Substitutions at the interface of a minibinder against a fumarylacetoacetase-like protein

The starting design was a helical minibinder of 66 residues, modelled against a fumarylacetoacetase-like C-terminal domain-containing protein. Its second helix supplied most of the interface, with support from the third. All structures and effects on binding described here were predicted by computation, and none was measured.

Target sequence: MLLPSKIICAGLNYKDHAKEMGLTIPDEPVLFMKSPTALIGDGDKIIYPSATKELHYEAELAIVILENGKLGYTCANDVTARDLQRKDGQWTRAKSFNTFCPVGPKVVTDIDPNNLDIKLLLNGEIKQHSNTRQMIFNPAFLVKFILEIMPLFPGDIILTGTPPGIGPMQRGDTVEVVIEGIGTLKNTVA

Starting binder sequence: GRITEDELRAIVDEAAGSDPEYARFLRFNADLFWIASMDVKGYVTRRDLLAFIRRMRRFWRALKAR

In silico complex, binder last:
Amino acid sequence: MLLPSKIICAGLNYKDHAKEMGLTIPDEPVLFMKSPTALIGDGDKIIYPSATKELHYEAELAIVILENGKLGYTCANDVTARDLQRKDGQWTRAKSFNTFCPVGPKVVTDIDPNNLDIKLLLNGEIKQHSNTRQMIFNPAFLVKFILEIMPLFPGDIILTGTPPGIGPMQRGDTVEVVIEGIGTLKNTVA
Amino acid sequence: GRITEDELRAIVDEAAGSDPEYARFLRFNADLFWIASMDVKGYVTRRDLLAFIRRMRRFWRALKAR
Repeated sequence: MLLPSKIICAGLNYKDHAKEMGLTIPDEPVLFMKSPTALIGDGDKIIYPSATKELHYEAELAIVILENGKLGYTCANDVTARDLQRKDGQWTRAKSFNTFCPVGPKVVTDIDPNNLDIKLLLNGEIKQHSNTRQMIFNPAFLVKFILEIMPLFPGDIILTGTPPGIGPMQRGDTVEVVIEGIGTLKNTVA
Repeated sequence: GRITEDELRAIVDEAAGSDPEYARFLRFNADLFWIASMDVKGYVTRRDLLAFIRRMRRFWRALKAR
């Protein structure tokens, strides 16, 4: 797997999630980053750090910047140490522990990312279920916006936001992110 | 005015010059710029492209200044 130069993430980018949180829809994308060292693949373990008591899942559609200058799409899990996120007031630590960015199982190029069913199962129980049409800023908009700020390189990853239903994982849990036309990203928590 | 994909490529090729590393960098990001712009609004203007090229050149200079 090519190590990206960066992993760029959009916060609060699903209309239904913003409503769930009682938040105003933003005028432009809210961006943050995860360290590339957080990246793991399908079947790898999410390691529960001793530093957090609140390890959360977030199902996301990811954009992969391809070698040929085109866009690919895959599943991602924006794993978050929620208590540390609240404590720190900025999200670098909370989002960037090793293993906090599962992606997979494959990168798909011949798909329209603007109308895909997305869900997350925890131990077989649906915890998140929405559609990428709920995005406030769609994948193309995010790429265009990011290019006003920074260049993109082959292998870079953009996480496009999460739908309603974020919540905790425990050691021993199995988490699955399922996106229509892509497949299932499956990880266990250790 | 609005430009075609071929016109974009011609302008980018001229701006890329003779440095092969910069040329790869600029062409790569310009292709992404085209794809994203066409999805978002359906066109690219010459002004938009020239502003984009200036931005990419500034990014490149910063990357190489190390």

Along the second helix, Phe25, Phe28 and Leu32 covered a largely nonpolar target surface formed by Ile65, Gly69 and the loop from Pro151 to Pro154, to which binder Asn29 made a hydrogen bond. Further along, Ala36, Asp39, Val40 and Lys41 faced the target helix bearing Ala140 and Lys144. From the binder's third helix, Arg55 met target Glu148, and Phe59 lay against target residues 149 to 151. Each variant was made from the best design then available, termed the parent.

1. Phenylalanine 25 to methionine was combined with leucine 32 to tryptophan. In the parent, Phe25 rested on target Pro151 and Phe153, and Leu32 on Ile65, Gly69 and Leu152. The variant was a far poorer predicted binder and could not be placed reliably on the target. Tryptophan may have been too bulky for the leucine site, although either substitution could have been responsible.

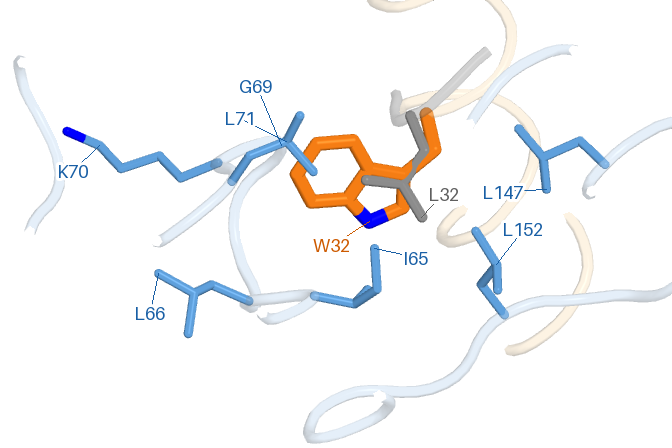
Leucine 32 to tryptophan near target Ile65, Gly69 and Leu152, with the old side chain gray, the new one orange and target residues blue. Here and below, any dashes link polar atoms that lie close in one sampled model; only those that persist from model to model count as bonds in the text.

2. Phenylalanine 28 to tryptophan enlarged a ring that lay across target Ile65, Glu67, Gly69 and Leu152 to Pro154. This variant came out far behind in the prediction. No dependable bound arrangement emerged, suggesting that the space between these target segments could not accommodate an indole.

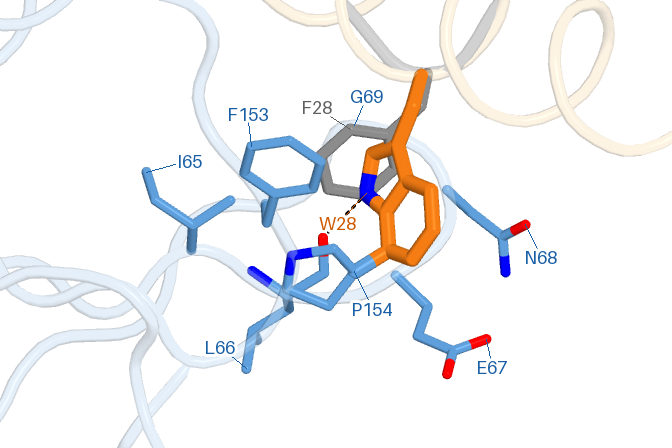
Phenylalanine 28 to tryptophan, with target Ile65, Glu67, Phe153 and Pro154.

3. Alanine 36 to tyrosine replaced a methyl group that sat against target Val143 and Lys144. The variant scored below the parent. Tyrosine additionally reached target Leu71 and Ala140, and contacts formed elsewhere, but binder Phe28, Leu32 and Phe59 lost touch with target Leu152, Ile65 and Ile149, respectively. The large ring probably shifted the binder at the expense of its existing packing.

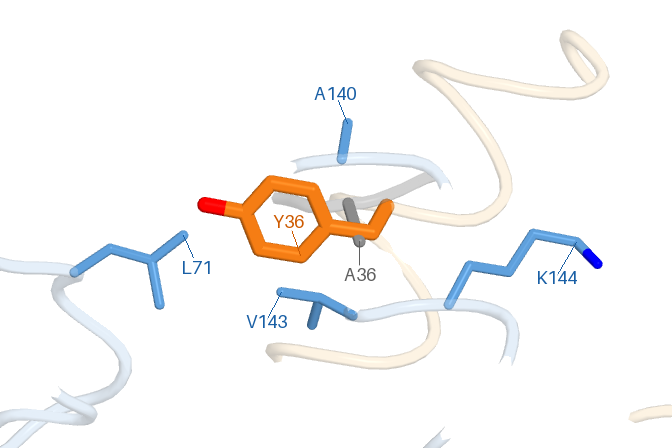
Alanine 36 to tyrosine, with target Leu71, Ala140, Val143 and Lys144.

4. Asparagine 29 to leucine was paired with phenylalanine 33 to isoleucine. Asn29 had touched target Pro151 and hydrogen-bonded to the Leu152 backbone, whereas Phe33 only grazed Leu147. The pair underperformed severely in silico, leaving the binder's position uncertain. A leucine side chain cannot form that hydrogen bond, which offered a plausible but unisolated cause.

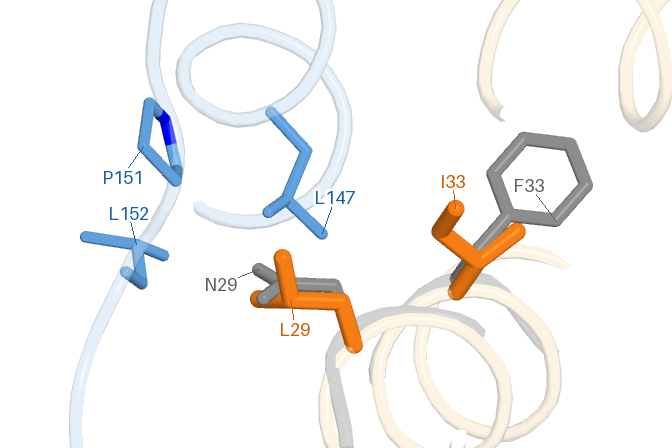
Asparagine 29 to leucine and phenylalanine 33 to isoleucine, with target Leu147, Pro151 and Leu152.

5. Phenylalanine 28 to valine was made alongside aspartate 39 to glutamate. Phe28 had spanned the target surface from Ile65 to Pro154, and Asp39 had touched Ala140. The variant was a better predicted binder and became the parent. Val28 retained only Pro154, and Glu39 stayed on Ala140, while binder Asp31, Leu32 and Phe52 gained contacts with target Gly69, Leu71 and Leu147, respectively. The smaller residue 28 may have let the helix settle, though glutamate could also have contributed.

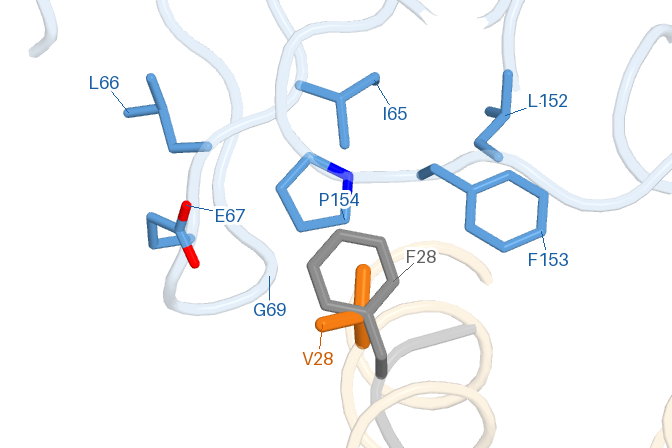
Phenylalanine 28 to valine, with target Ile65, Gly69, Phe153 and Pro154.

6. Valine 28 to tryptophan and leucine 32 to phenylalanine altered neighboring helical turns. Val28 had touched target Pro154, and Leu32 had nestled among Ile65, Gly69, Leu71 and Leu152. The variant scored far below its parent and had no well-defined placement. Crowding seemed likely, since tryptophan 28 alone had produced a similar result.

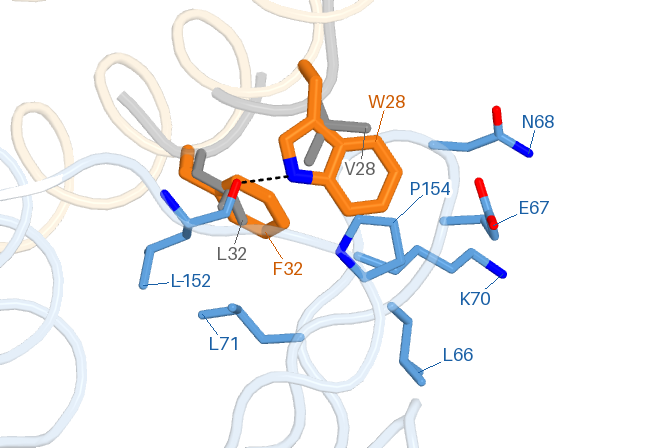
Valine 28 to tryptophan and leucine 32 to phenylalanine, with target Leu71, Leu152 and Pro154.

7. Leucine 32 to glutamate accompanied phenylalanine 59 to histidine. Leu32 had occupied the target site around Ile65, Leu71 and Leu152, while Phe59 lay on Pro151. Together, the substitutions were expected to hurt binding greatly, and no reliable complex was obtained. Burying a carboxylate among aliphatic side chains is costly and probably contributed, but the histidine's share was unknown.

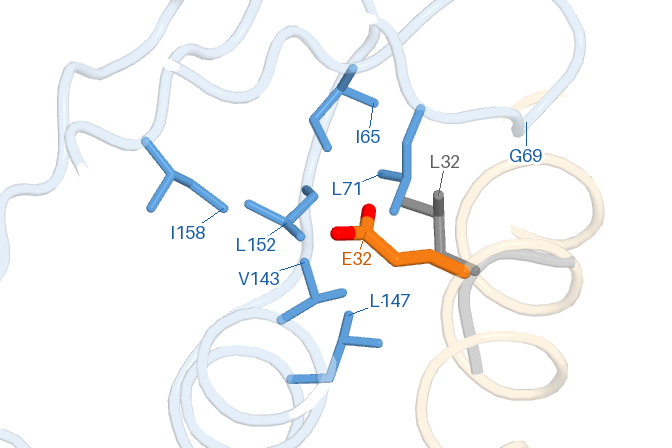
Leucine 32 to glutamate, overlaid on the earlier design's pose, with target Ile65, Leu71 and Leu152.

8. Phenylalanine 25 to isoleucine, at the contact with target Pro151 and Phe153, was combined with leucine 32 to glutamate, facing target Ile65 and Leu152. The variant fell far behind in the prediction, and its orientation was unresolved. The recurrence with a different partner strengthened the suspicion against Glu32 without isolating it.

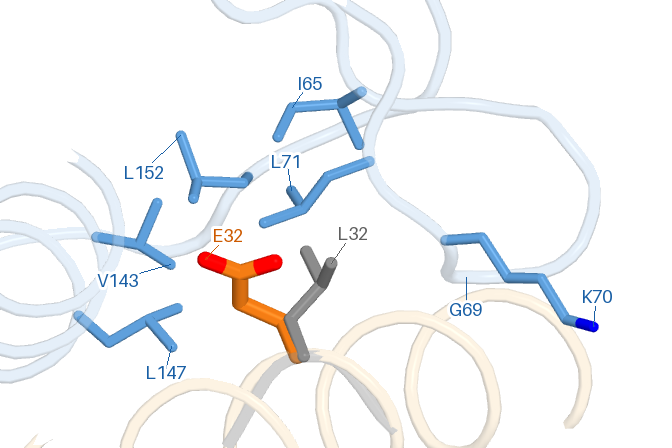
Leucine 32 to glutamate, superimposed on the earlier design's pose, with target Ile65, Gly69, Leu71 and Leu152.

9. Alanine 36 to leucine and glutamate 39 to isoleucine added nonpolar bulk opposite the target helix, where Ala36 had met Val143 and Lys144, and Glu39 had met Ala140. The result was a much poorer predicted binder with no trustworthy docked position. As with tyrosine, position 36 may have lacked room, although removing the glutamate could also have mattered.

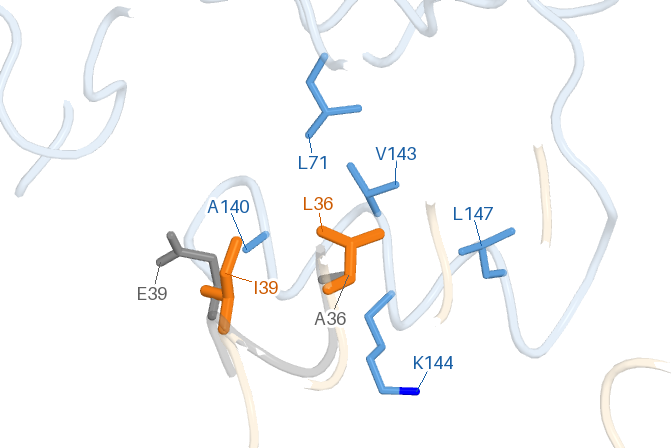
Alanine 36 to leucine and glutamate 39 to isoleucine, with target Ala140, Val143 and Lys144.

10. Aspartate 31 to asparagine neutralized a side chain lying against target Gly69. The variant outperformed the parent in silico and was carried forward. Asn31 kept that contact and hydrogen-bonded to the backbone of target Asn68, while binder Val28 also reached Gly69. The amide probably suited this site because, unlike a carboxylate, it can donate a hydrogen bond to a backbone carbonyl.

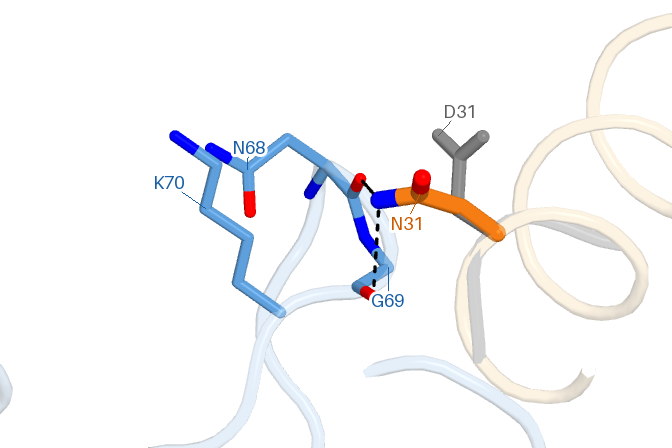
Aspartate 31 to asparagine, with target Asn68, Gly69 and Lys70.

11. Isoleucine 35 to arginine was paired with phenylalanine 52 to leucine. Ile35 had skimmed target Gly69 to Leu71, and Phe52 had rested on Leu147. The variant scored about level with the parent, which was retained. Both new side chains made only marginal contact. Binder Phe33 gained target Leu147, Ala36 gained Ala140, and Glu39 hydrogen-bonded to Asn114, but binder Val28 and Asn31 lost their packing against Gly69. These changes may have offset one another.

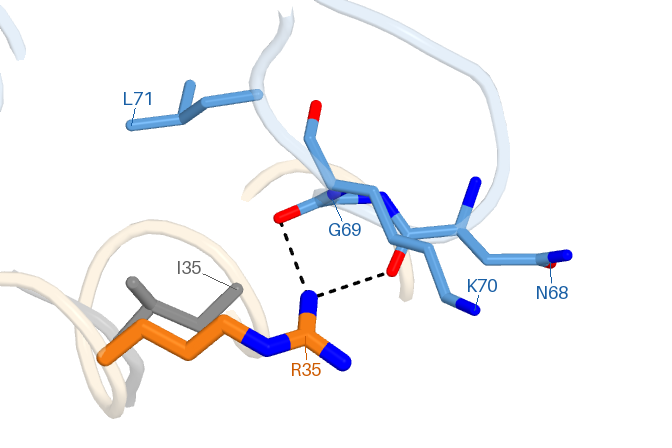
Isoleucine 35 to arginine, with target Asn68, Gly69, Lys70 and Leu71.

12. Alanine 36 to glutamate came with leucine 63 to isoleucine. Ala36 had adjoined target Val143 and Lys144, while Leu63 merely brushed Phe153. The variant underperformed heavily in silico and yielded no credible binding geometry. Despite the nearby target lysine, glutamate may have been another side chain too large for position 36, though its effect was not separated.

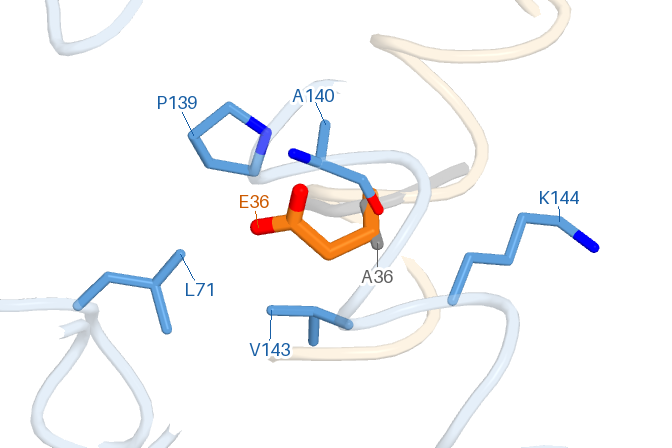
Alanine 36 to glutamate, with target Leu71, Ala140, Val143 and Lys144.

13. Leucine 8 to asparagine was combined with valine 28 to phenylalanine. Leu8, in the first helix, had no persistent target contact, whereas Val28 touched Gly69 and Pro154. The variant scored far below the parent. Phe28 recovered its original contacts, binder Leu32 lost target Leu71, and Asn8 stayed off the interface. The ring may have displaced Leu32, and asparagine may have destabilized the binder's fold, which target contacts would not reveal.

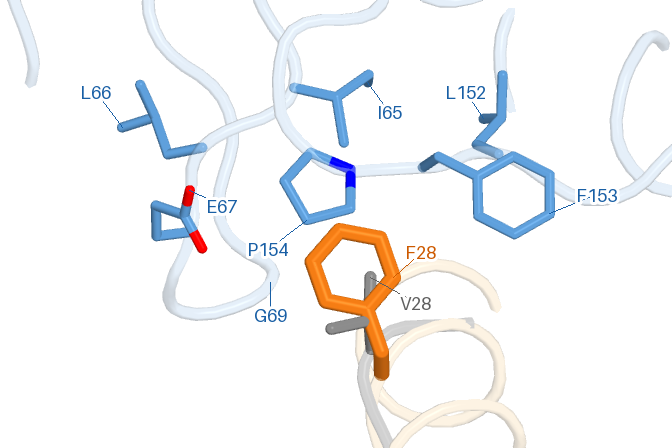
Valine 28 to phenylalanine, with target Ile65, Glu67, Leu152 and Pro154.

14. Phenylalanine 25 to tyrosine and phenylalanine 59 to serine changed rings that both touched target Pro151, with Phe25 also meeting Phe153. Predicted binding was essentially unchanged, and the parent was kept. The new residues preserved those contacts, and binder Leu32 added target Lys70. The surface around Pro151 apparently tolerated some polarity, at least in this combination.

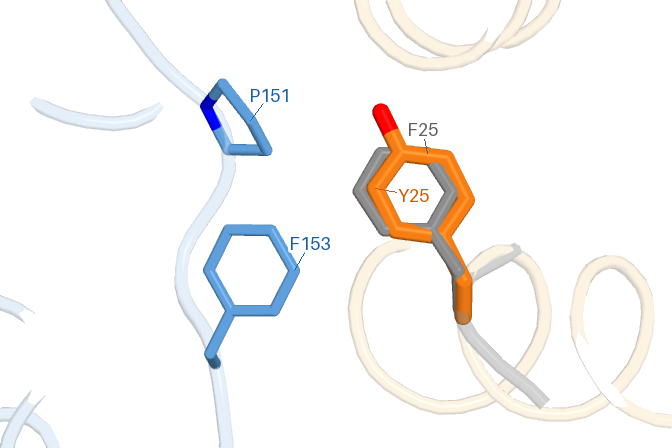
Phenylalanine 25 to tyrosine, with target Pro151 and Phe153.

15. Lysine 41 to aspartate was made with phenylalanine 52 to leucine. Lys41 had lain against target Lys144, and Phe52 against Leu147. The variant came out ahead in the prediction and became the parent. Asp41 formed a salt bridge with Lys144, Leu52 scarcely reached Leu147, and the gains at binder Phe33, Ala36 and Glu39 seen in variant 11 recurred. Because that variant also carried Leu52 without benefit, replacing charge repulsion with attraction was the likelier explanation.

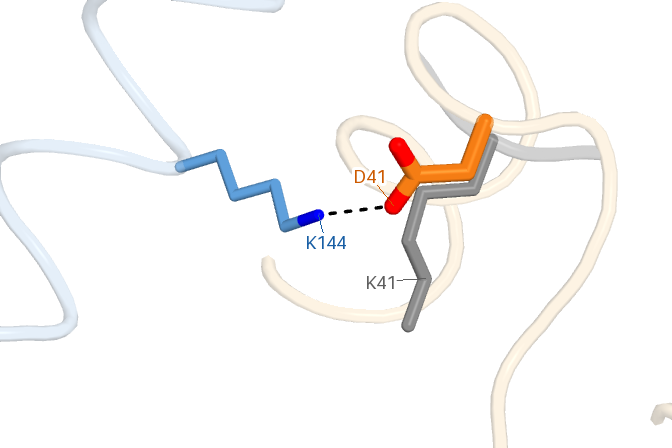
Lysine 41 to aspartate, with target Lys144.

16. Leucine 32 to glycine accompanied phenylalanine 33 to valine. Leu32 had engaged target Ile65, Gly69, Leu71 and Leu152, and Phe33 had engaged Leu147. The variant was a far poorer predicted binder. Val33 still met Leu147, but Gly32 hardly reached the target. Binder Val28 and Asn31 lost target Gly69, and Ala36 lost Ala140, although Asn31 gained packing against Asn68. Glycine probably left the nonpolar site empty and may have loosened the helix; a contribution from valine was not excluded.

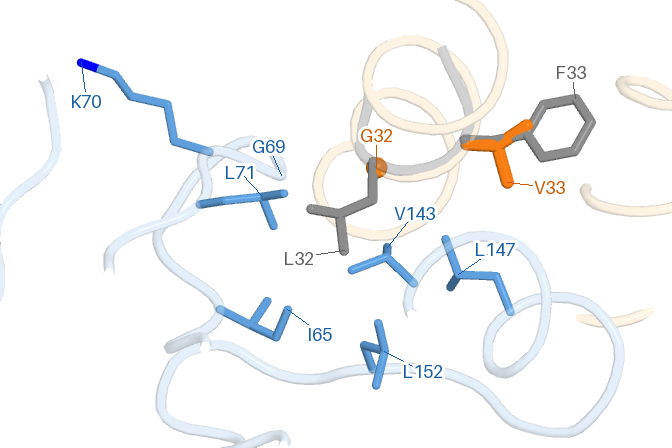
Leucine 32 to glycine and phenylalanine 33 to valine, with target Ile65, Leu71, Leu147 and Leu152.

The best design was variant 15, a far better predicted binder than the starting design, with a confidently modelled interface. It carried phenylalanine 28 to valine, aspartate 31 to asparagine, aspartate 39 to glutamate, lysine 41 to aspartate and phenylalanine 52 to leucine.

Final binder sequence: GRITEDELRAIVDEAAGSDPEYARFLRVNANLFWIASMEVDGYVTRRDLLALIRRMRRFWRALKAR

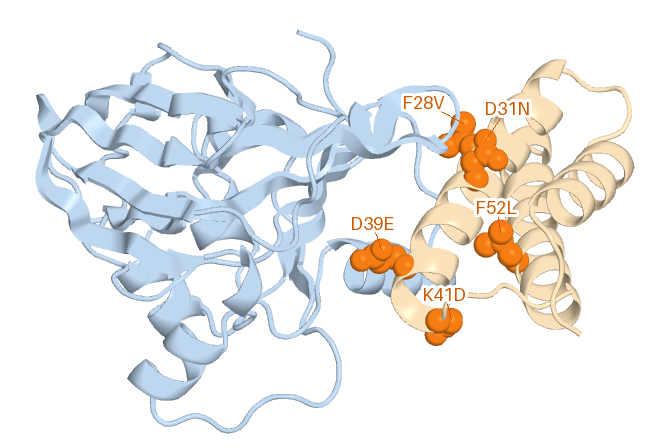
The final complex, with the target pale blue, the binder pale orange and side chains differing from the start as orange spheres.

Against this target, the predictions favored a closely seated second helix, with Leu32 filling the nonpolar site at target Ile65, Leu71 and Leu152, flanked by compact Val28 and Ala36. They favored amides at binder positions 29 and 31 for hydrogen bonds to the target backbone, and acidic residues at 39 and 41, facing target Asn114 and Lys144. In the final model, binder Phe25, Met56 and Phe59 covered target Pro151, Phe33 and Val40 lay against the target helix, and Arg55 formed a salt bridge with target Glu148. Binder positions 35, 52 and 59 appeared more permissive. The predictions disfavored bulky side chains at 28 and 36 and, on the less direct evidence of paired substitutions, an aromatic, acidic or absent side chain at 32, loss of the amide at 29, and a positive charge opposite target Lys144.